User: I'm looking at one face of an SDR family NAD(P)-dependent oxidoreductase from Actinomycetes: the edge of a strand, the loop after it and a greasy helix alongside. A 65-residue minibinder covers that surface. Here are the two starting sequences.
Target: MIETMTPTGAVALVTGANRGIGLQVARQLAERGMTVLLGARDPERGRAAADEVRATGADAHPVALDVTDPATVRRTPSWIEERFGRLDVLVNNAGLGEDLGHRPSTVDVDRVRAIFETNVLGVLTVTNAVLPLLSPAPEPSA
Starting binder: DDDDERELIIIELIKNGKVIQSIQNIPKASPIARGIAMAALDLLLDLYKENGIEPEVRIYTKKRN

Backbone model:
Amino acid sequence: MIETMTPTGAVALVTGANRGIGLQVARQLAERGMTVLLGARDPERGRAAADEVRATGADAHPVALDVTDPATVRRTPSWIEERFGRLDVLVNNAGLGEDLGHRPSTVDVDRVRAIFETNVLGVLTVTNAVLPLLSPAPEPSA
Amino acid sequence: DDDDERELIIIELIKNGKVIQSIQNIPKASPIARGIAMAALDLLLDLYKENGIEPEVRIYTKKRN
Repeated sequence: MIETMTPTGAVALVTGANRGIGLQVARQLAERGMTVLLGARDPERGRAAADEVRATGADAHPVALDVTDPATVRRTPSWIEERFGRLDVLVNNAGLGEDLGHRPSTVDVDRVRAIFETNVLGVLTVTNAVLPLLSPAPEPSA
Repeated sequence: DDDDERELIIIELIKNGKVIQSIQNIPKASPIARGIAMAALDLLLDLYKENGIEPEVRIYTKKRN
């Protein structure tokens, strides 16, 4: 899917990429030749994850990114632009894999609220911040 | 049964034949997780539309292991 249409030298940002499925997605994108930016809340864990991916020869870089922390989100687009000059793919992988159970009638609402903040509001916030890189400004209308 | 609990839903947003964004790690067996992912998707589609982009949406499943 992603592999068939991604150009050489493409850059991907993966949120929640320091462990689990997020790290596996980052590894797979890197194996396809992408530069992969591993977003993680904890800078130390993010660095360790990027080192693990880089040990395979891949081009991987950690970025301290908490999708619910506006300061980390706000600085991410300029960080990407300055270092890589592009962003081709955004992978949102923070928080959706938590066990929420199967039954809405018995769910822990506080846990759902936190996951909603990360995976709805945080996703919107990150996407909005990096959208100019994902889709550079169009040419002026004719 | 057990297959559903190991399956993950992936949502991909595609522009000009290229995936530009995906939402990963959505447990298929969790109606709450699916609802959260669909809310995010609706908001993302509106955001893209504000910016003149109408991506194609592709949804599929894969096994966790």
What holds them together?

Advisor: On the target, the strand is Val89 to Asn92, the loop runs on through Leu96, Gly97 and Leu100, and the helix offers Ile115, Val120, Val123, Leu124, Thr127 and Leu131. The binder lays its own strand, around Ile20 to Ser22, beside the target's strand, and sets a long helix, from about Ile32 to Asn51, against the target's helix. Everything here about structure and binding comes from a prediction model; it is reasonable guesswork, not measurement.

User: I'm curious whether the mutation A29G leaves the target bound more firmly than the baseline does. Ala29 sits in the loop before the binder's long helix.

Advisor: No, just as firmly, by prediction, so the baseline stays as it is. Ala29 has no steady contact with the target, and Gly29 only brushes the target's His102. Removing one methyl group where little is touched probably costs little.

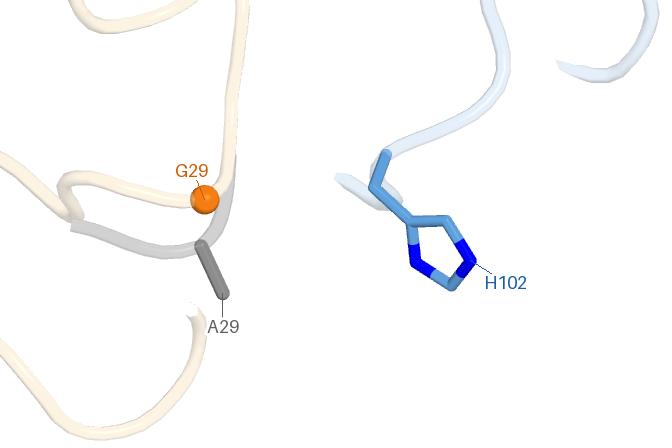
Close-up of A29G, with the old side chain gray, the new one orange and the target's His102 blue. Only one of the repeated predictions is pictured each time, with dashes for its possible hydrogen bonds; the discussion ignores those that don't recur across predictions.

User: Would Q24S leave the binder binding the target any differently from the baseline? Gln24 is in the loop just after the pairing strand.

Advisor: Yes, more weakly, the model predicts, and the mutation is dropped. Gln24 lies against the target's Val91 and Asn93 and pairs backbone to backbone with Asn92. Ser24 keeps the backbone pairing, now with Asn92 and Ala94, but loses the side-chain packing. Serine is probably too short to cover that patch. Elsewhere, the binder's Ile53 also lets go of the target's Ser135.

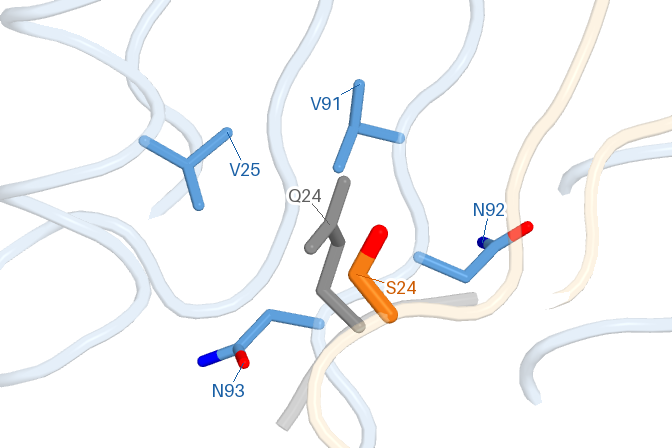
Close-up of Q24S beside the target's Val25, Val91, Asn92 and Asn93.

User: Explain how V19Y, P31Q, N51M and Y60W, made together, change binding to the target.

Advisor: They are predicted to erode it badly, and none is kept. In the baseline, Val19 grazes the target's Asp88 and Val89, Pro31 grazes Pro104, Tyr60 grazes Met1, and Asn51 rests on Leu131. With all four mutations the model can't place the binder with confidence, so the new contacts can't be read. Nothing here shows which mutation does the harm.

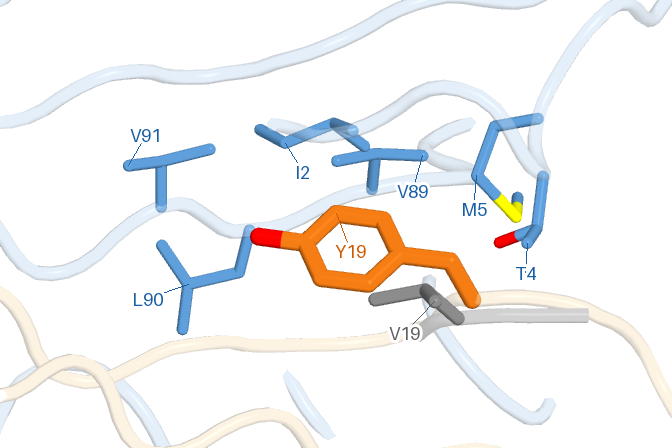
Close-up of V19Y near the target's Ile2, Thr4, Met5, Val89, Leu90 and Val91.

User: What's D46E likely to do to binding? Asp46 is on the long helix.

Advisor: Likely enhance it, according to the model, so Glu46 joins the baseline. The contacts don't explain why: neither Asp46 nor Glu46 steadily touches the target. The acid is kept and merely gains length, so any benefit is presumably indirect. Elsewhere, Ala29's backbone gains an H-bond to the target's His102, while Ile53 loses Ser135.

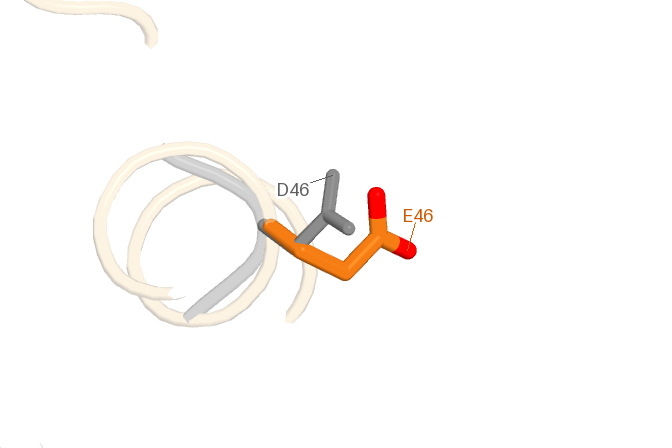
Close-up of D46E, with no target residue near enough to be drawn.

User: How would binding to the target shift if the binder took on Q21N, I26L, A33F and L47Y at once?

Advisor: It would probably weaken a great deal, so the baseline is unchanged. Gln21 packs on the target's Leu90 and H-bonds to Asn92 and Thr127; Ile26 packs on Leu96; Ala33 lightly touches Leu96 and Leu100; Leu47 nestles among Leu124, Thr127, Asn128 and Leu131. The mutant has no trustworthy predicted placement. Phe33 and Tyr47 are both much bulkier than what they replace, which may be too much to fit, but the four can't be separated.

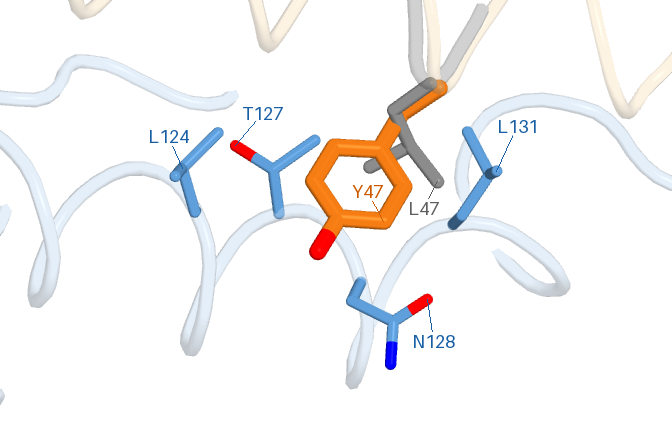
Close-up of L47Y among the target's Leu124, Thr127, Asn128 and Leu131.

User: Is Y48F deleterious to binding of the target? Tyr48 is on the long helix, next to Leu47.

Advisor: Yes, strongly deleterious by prediction, and Tyr48 stays. Phe48 packs on the same two target residues, Thr127 and Leu131, so the ring isn't displaced. What goes is the hydroxyl, and its polarity may matter here, though no H-bond from it is seen. Around it, Gln21 loses its H-bond to the target's Asn92 while Ser22's backbone gains one, and Ala29's backbone loses His102.

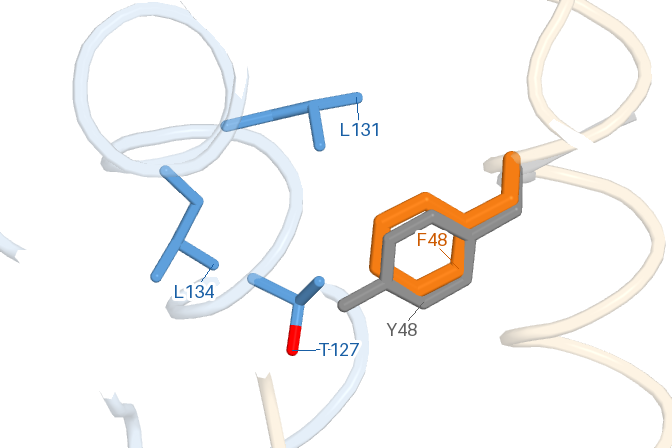
Close-up of Y48F against the target's Thr127, Leu131 and Leu134.

User: I'd appreciate your insight on whether E5D, A29G, I32K and I36M together leave the target bound more firmly than the baseline does.

Advisor: Yes, more firmly, the model predicts, and all four are carried forward. The clearest change is at 36: Ile36 touches only the target's Leu96, whereas Met36 reaches Leu100, Ile115, Phe116, Asn119 and Val120. Ile32 leaves Pro104, Val107 and Val112, and Lys32 lies along Leu100 instead. Asp5 gives up a light touch on His102, and Gly29 gives up a backbone H-bond to the same residue. Methionine's longer, flexible chain plausibly helps, but the gain belongs to the group.

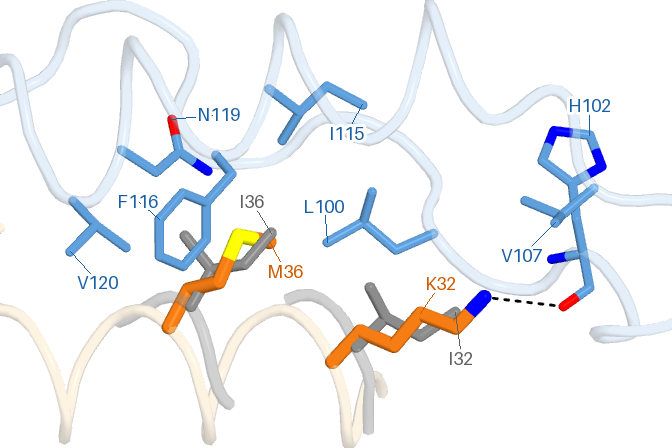
Close-up of I36M and I32K near the target's Leu100, His102, Val107, Ile115, Phe116, Asn119 and Val120.

User: Would Q24F leave the binder binding the target any differently from this new baseline?

Advisor: Yes, more weakly, by prediction, so Gln24 remains. Phe24 still packs on the target's Val91, adds Val25 and keeps the backbone pairing with Asn92. Locally that looks like a gain, so the contacts don't account for the loss. Farther off, Met36 slips away from Asn119. Perhaps a large aromatic ring is simply too bulky for this loop.

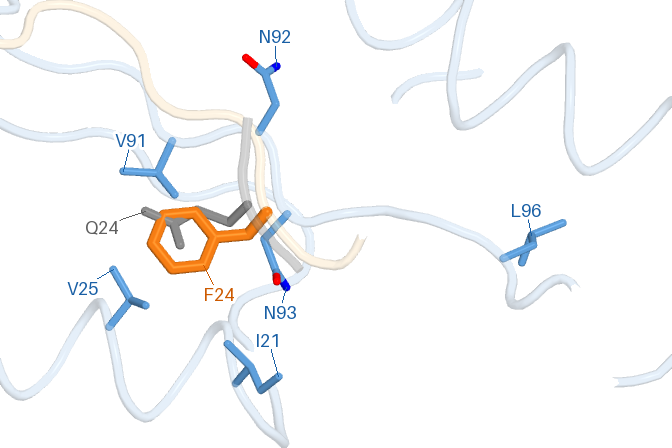
Close-up of Q24F by the target's Ile21, Val25, Val91, Asn92, Asn93 and Leu96.

User: Explain how L47Q changes binding to the target.

Advisor: It is predicted to erode binding severely, and Leu47 is kept. Leu47 packs on the target's Leu124, Thr127, Asn128 and Leu131. Gln47 holds on to Asn128 and its side chain H-bonds to the backbone of Leu124, but the rest of the packing is gone. A polar side chain is probably a poor trade in such a greasy spot, even with a new H-bond.

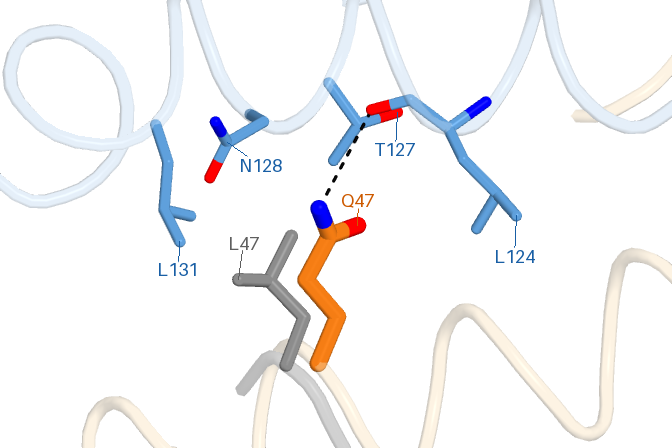
Close-up of L47Q among the target's Leu124, Thr127, Asn128 and Leu131.

User: What's the combination G17I, Q21H, I23N and L44I likely to do to binding?

Advisor: Likely diminish it sharply, so nothing is adopted. Gly17 touches nothing steadily. Gln21 packs on the target's Leu90 and Thr127 and H-bonds to Asn92 and Thr127; Ile23 skims Asn92, Leu96 and Val123; Leu44 packs on Val123, Leu124 and Thr127. The model loses confidence in where this mutant sits. Asn23 puts a polar group where a greasy one was, a possible cause, but the blame can't be assigned.

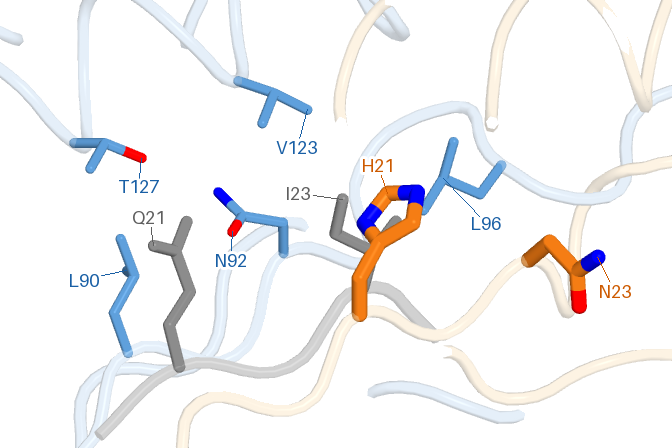
Close-up of Q21H and I23N, laid onto the baseline's pose, with the target's Leu90, Asn92, Leu96, Val123 and Thr127.

User: How would binding to the target shift if the binder took on I20V, Q21T, S22T and Y48F?

Advisor: It would probably not shift, and the baseline stands. Val20 and Thr22 keep the backbone pairing with the target's Leu90 and Asn92. Thr21 keeps Leu90 but loses Thr127 and both of Gln21's H-bonds. Phe48 still packs on Thr127 and Leu131. Given how costly Y48F is predicted to be alone, something in the strand mutations may compensate, but the contacts don't show what.

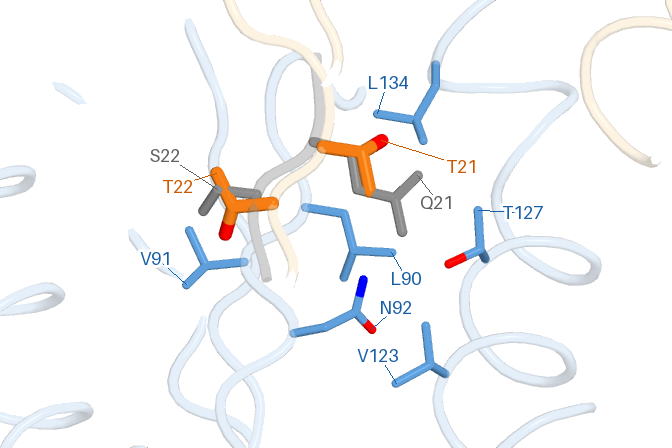
Close-up of Q21T and S22T near the target's Leu90, Val91, Asn92, Val123, Thr127 and Leu134.

User: Is the set L8A, Q24E, L47K and N51Y deleterious to binding of the target?

Advisor: Yes, heavily deleterious by prediction, and it is set aside. Ala8 no longer reaches the target's Ile21, which Leu8 packs on. Glu24 keeps Gln24's contacts with Val91 and Asn92, and Tyr51 stays on Leu131 as Asn51 does. Lys47 keeps Asn128 and Leu131 but drops Leu124 and Thr127. A charge at that greasy position is a likely contributor, though not an isolated one.

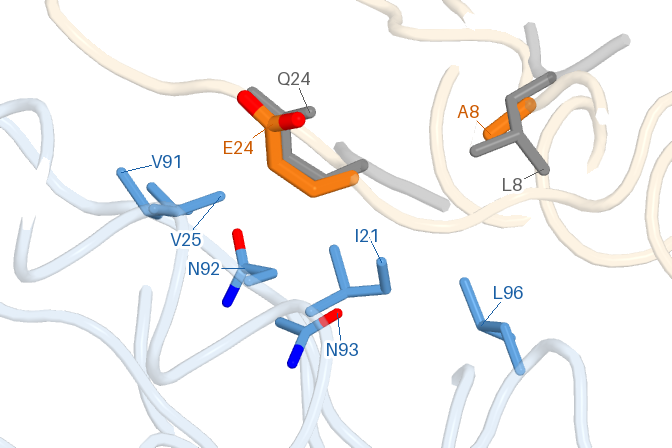
Close-up of Q24E and L8A near the target's Ile21, Val25, Val91, Asn92, Asn93 and Leu96.

User: I'm curious whether E12K, Q24M, Y48A and Y60D together leave the target bound more firmly than the baseline does.

Advisor: No, much less firmly, the model predicts, so the baseline holds. Glu12 and Tyr60 only skim the target's Met1, Gln24 packs on Val91 and pairs with Asn92, and Tyr48 packs on Thr127 and Leu131. The mutant's placement is too uncertain to read. Ala48 is far smaller than tyrosine and probably leaves a gap, but the other three can't be cleared.

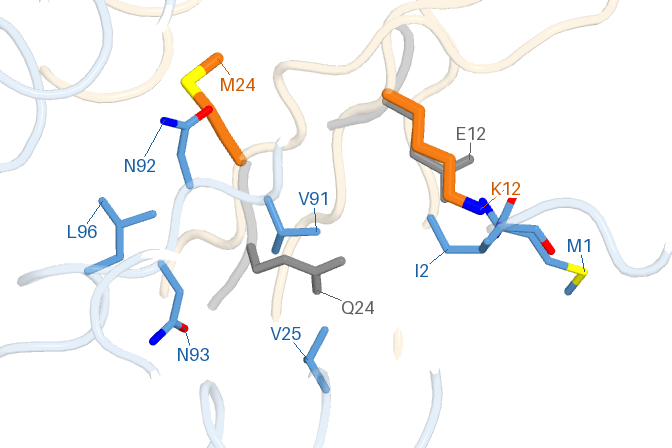
Close-up of Q24M and E12K, laid onto the baseline's pose, with the target's Met1, Ile2, Val25, Val91, Asn92, Asn93 and Leu96.

User: Would I23V, K32P, L43R and N51L leave the binder binding the target any differently from the baseline?

Advisor: Yes, far more weakly, by prediction, and none is retained. The whole binder shifts. Val23 packs on the target's Val123, Arg43 stays on Leu124 and Leu51 on Leu131, but Pro32 loses Lys32's contact with Leu100. Asn25 also loses Ile21, Met36 loses Asn119 and Leu47 loses Leu124. Arg43 sets a charge against a greasy leucine, which may hurt, though the mutations aren't separated.

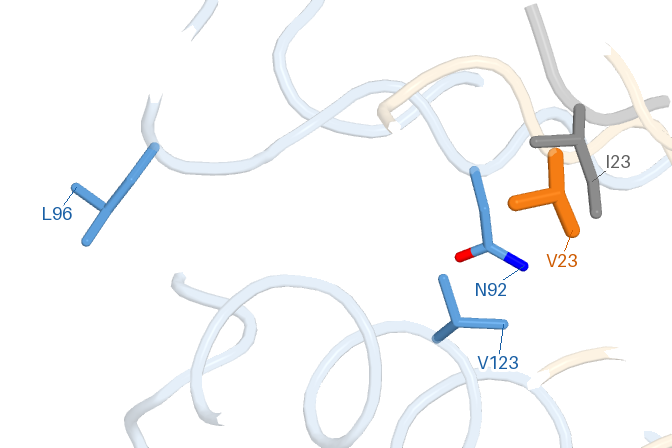
Close-up of I23V near the target's Asn92, Leu96 and Val123.

User: Explain how Y48F alone changes binding, now that the baseline carries Lys32 and Met36.

Advisor: It is again predicted to erode binding greatly, so Tyr48 stays. Phe48 packs on the target's Thr127 and Leu131 just as Tyr48 does, and no other contact changes. The lost hydroxyl is the only chemical difference, so its polarity presumably matters, by a route the contacts don't reveal.

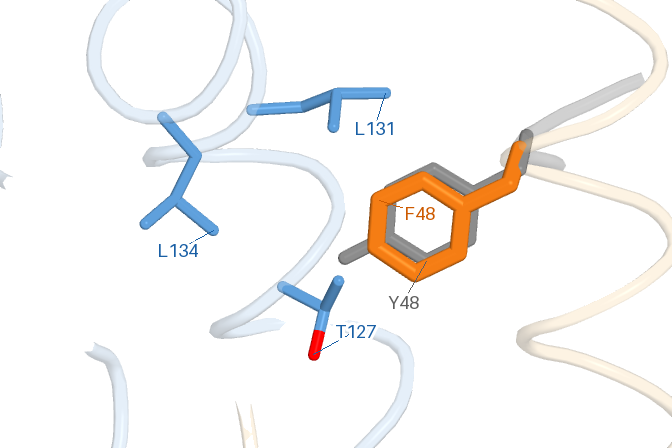
Close-up of Y48F on the current baseline, with the target's Thr127, Leu131 and Leu134.

User: What's the group K18L, P27Q, K32L and Y48N likely to do to binding?

Advisor: Likely diminish it greatly, so the baseline is untouched. Leu18 just grazes the target's Thr6. Pro27 packs on Gly97, while Gln27 spreads thinly over Gly97 to Leu100. Leu32 keeps Leu100 and adds Val107. Asn48 keeps Leu131 but loses Thr127. Gln21 swaps Leu90 and both its H-bonds for Leu134, while the backbones of Ser22 and Gly29 gain H-bonds to Asn92 and His102. Losing the aromatic ring at 48 probably contributes, but the group is judged as one.

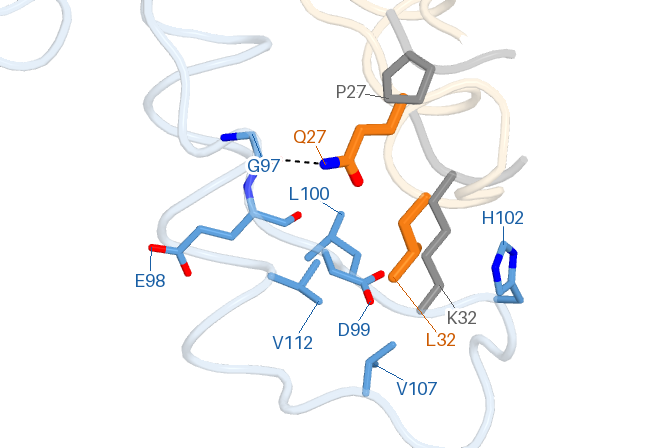
Close-up of K32L and P27Q near the target's Gly97, Glu98, Asp99, Leu100, His102, Val107 and Val112.

User: How would binding to the target shift if the binder took on Q21T by itself?

Advisor: It would probably not shift, and Gln21 is kept. Thr21 only skims the target's Leu90, Asn92, Thr127 and Leu134, without Gln21's H-bonds. In return, Ser22's backbone gains an H-bond to Asn92, and Ile23 packs on Val123. Those gains may offset the shorter side chain.

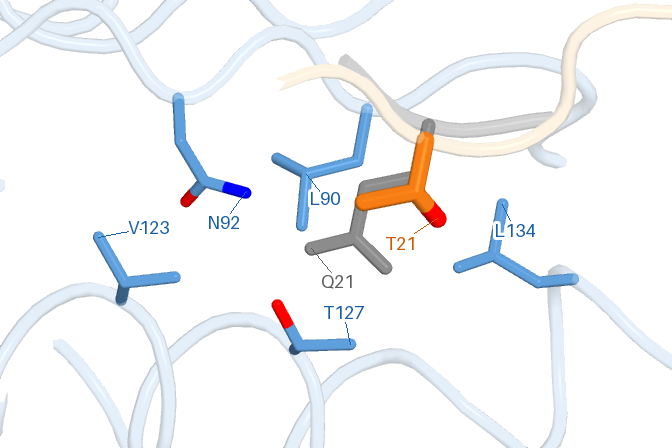
Close-up of Q21T near the target's Leu90, Asn92, Val123, Thr127 and Leu134.

User: Is S22T deleterious to binding of the target?

Advisor: No, it is neutral by prediction, so Ser22 remains. Thr22 keeps the backbone pairing with the target's Leu90 and Asn92, and Gln24 gains an H-bond to Asn93. The two side chains are both small and polar, and the backbone does the work here, which probably explains the tie.

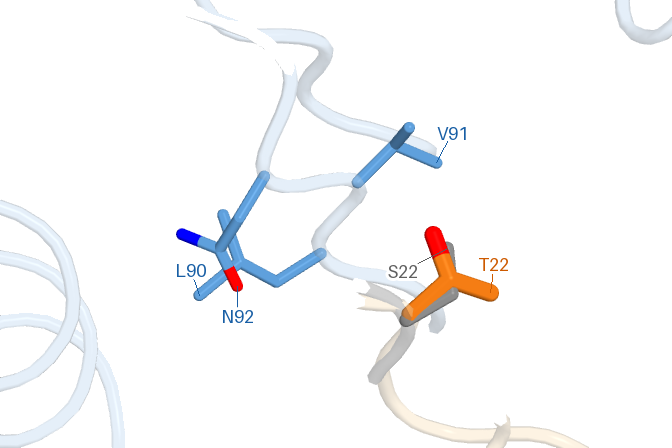
Close-up of S22T near the target's Leu90, Val91 and Asn92.

User: Which design is the best overall, then, and what does this target want from a binder?

Advisor: The best is the baseline as it now stands: the start plus D46E, E5D, A29G, I32K and I36M. It is predicted to bind far better than the start.
Final binder: DDDDDRELIIIELIKNGKVIQSIQNIPKGSPKARGMAMAALDLLLELYKENGIEPEVRIYTKKRN

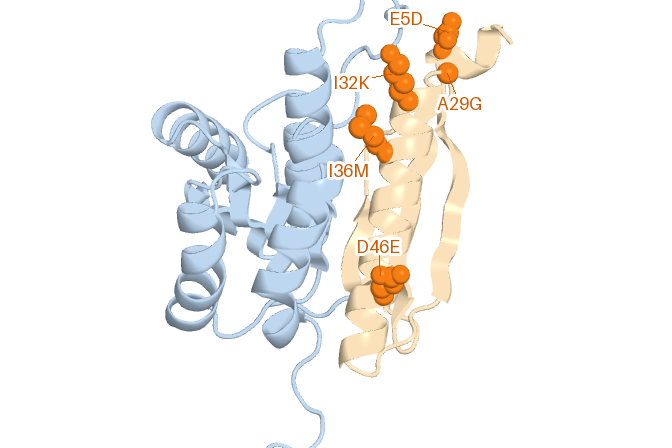
The whole final complex, target pale blue and binder pale orange, with the side chains that differ from the start as orange spheres.

User: And the lessons, position by position?

Advisor: The predictions favor a binder strand that pairs, backbone to backbone, with the target's Leu90 and Asn92. Side chains there have some freedom: threonine does as well as Gln21 or Ser22 when either is changed alone. Position 24 is stricter. Glutamine is favored, and both the shorter serine and the bulky phenylalanine are predicted to cost binding.

On the long helix, position 47 wants a greasy, leucine-sized side chain facing the target's Leu124, Thr127 and Leu131. Glutamine alone is predicted to be very costly there, and lysine and tyrosine appear only in groups that fail. Position 48 favors tyrosine, ring and hydroxyl both: phenylalanine alone is predicted to be far worse on two baselines, though it is tolerated alongside three strand mutations. Leu43 and Leu44 fill out the greasy contact with Leu124 and Val123, but their replacements are tried only in company.

Met36, spanning Leu100 to Val120, and Lys32, beside Leu100, arrive in a group that helps, so their separate worth is unknown. Glu46 helps alone without touching the target, a reminder that contacts don't tell everything. What to avoid, on these predictions, is polar or charged side chains in the greasy stretch around 47, trimming Tyr48, and resizing Gln24.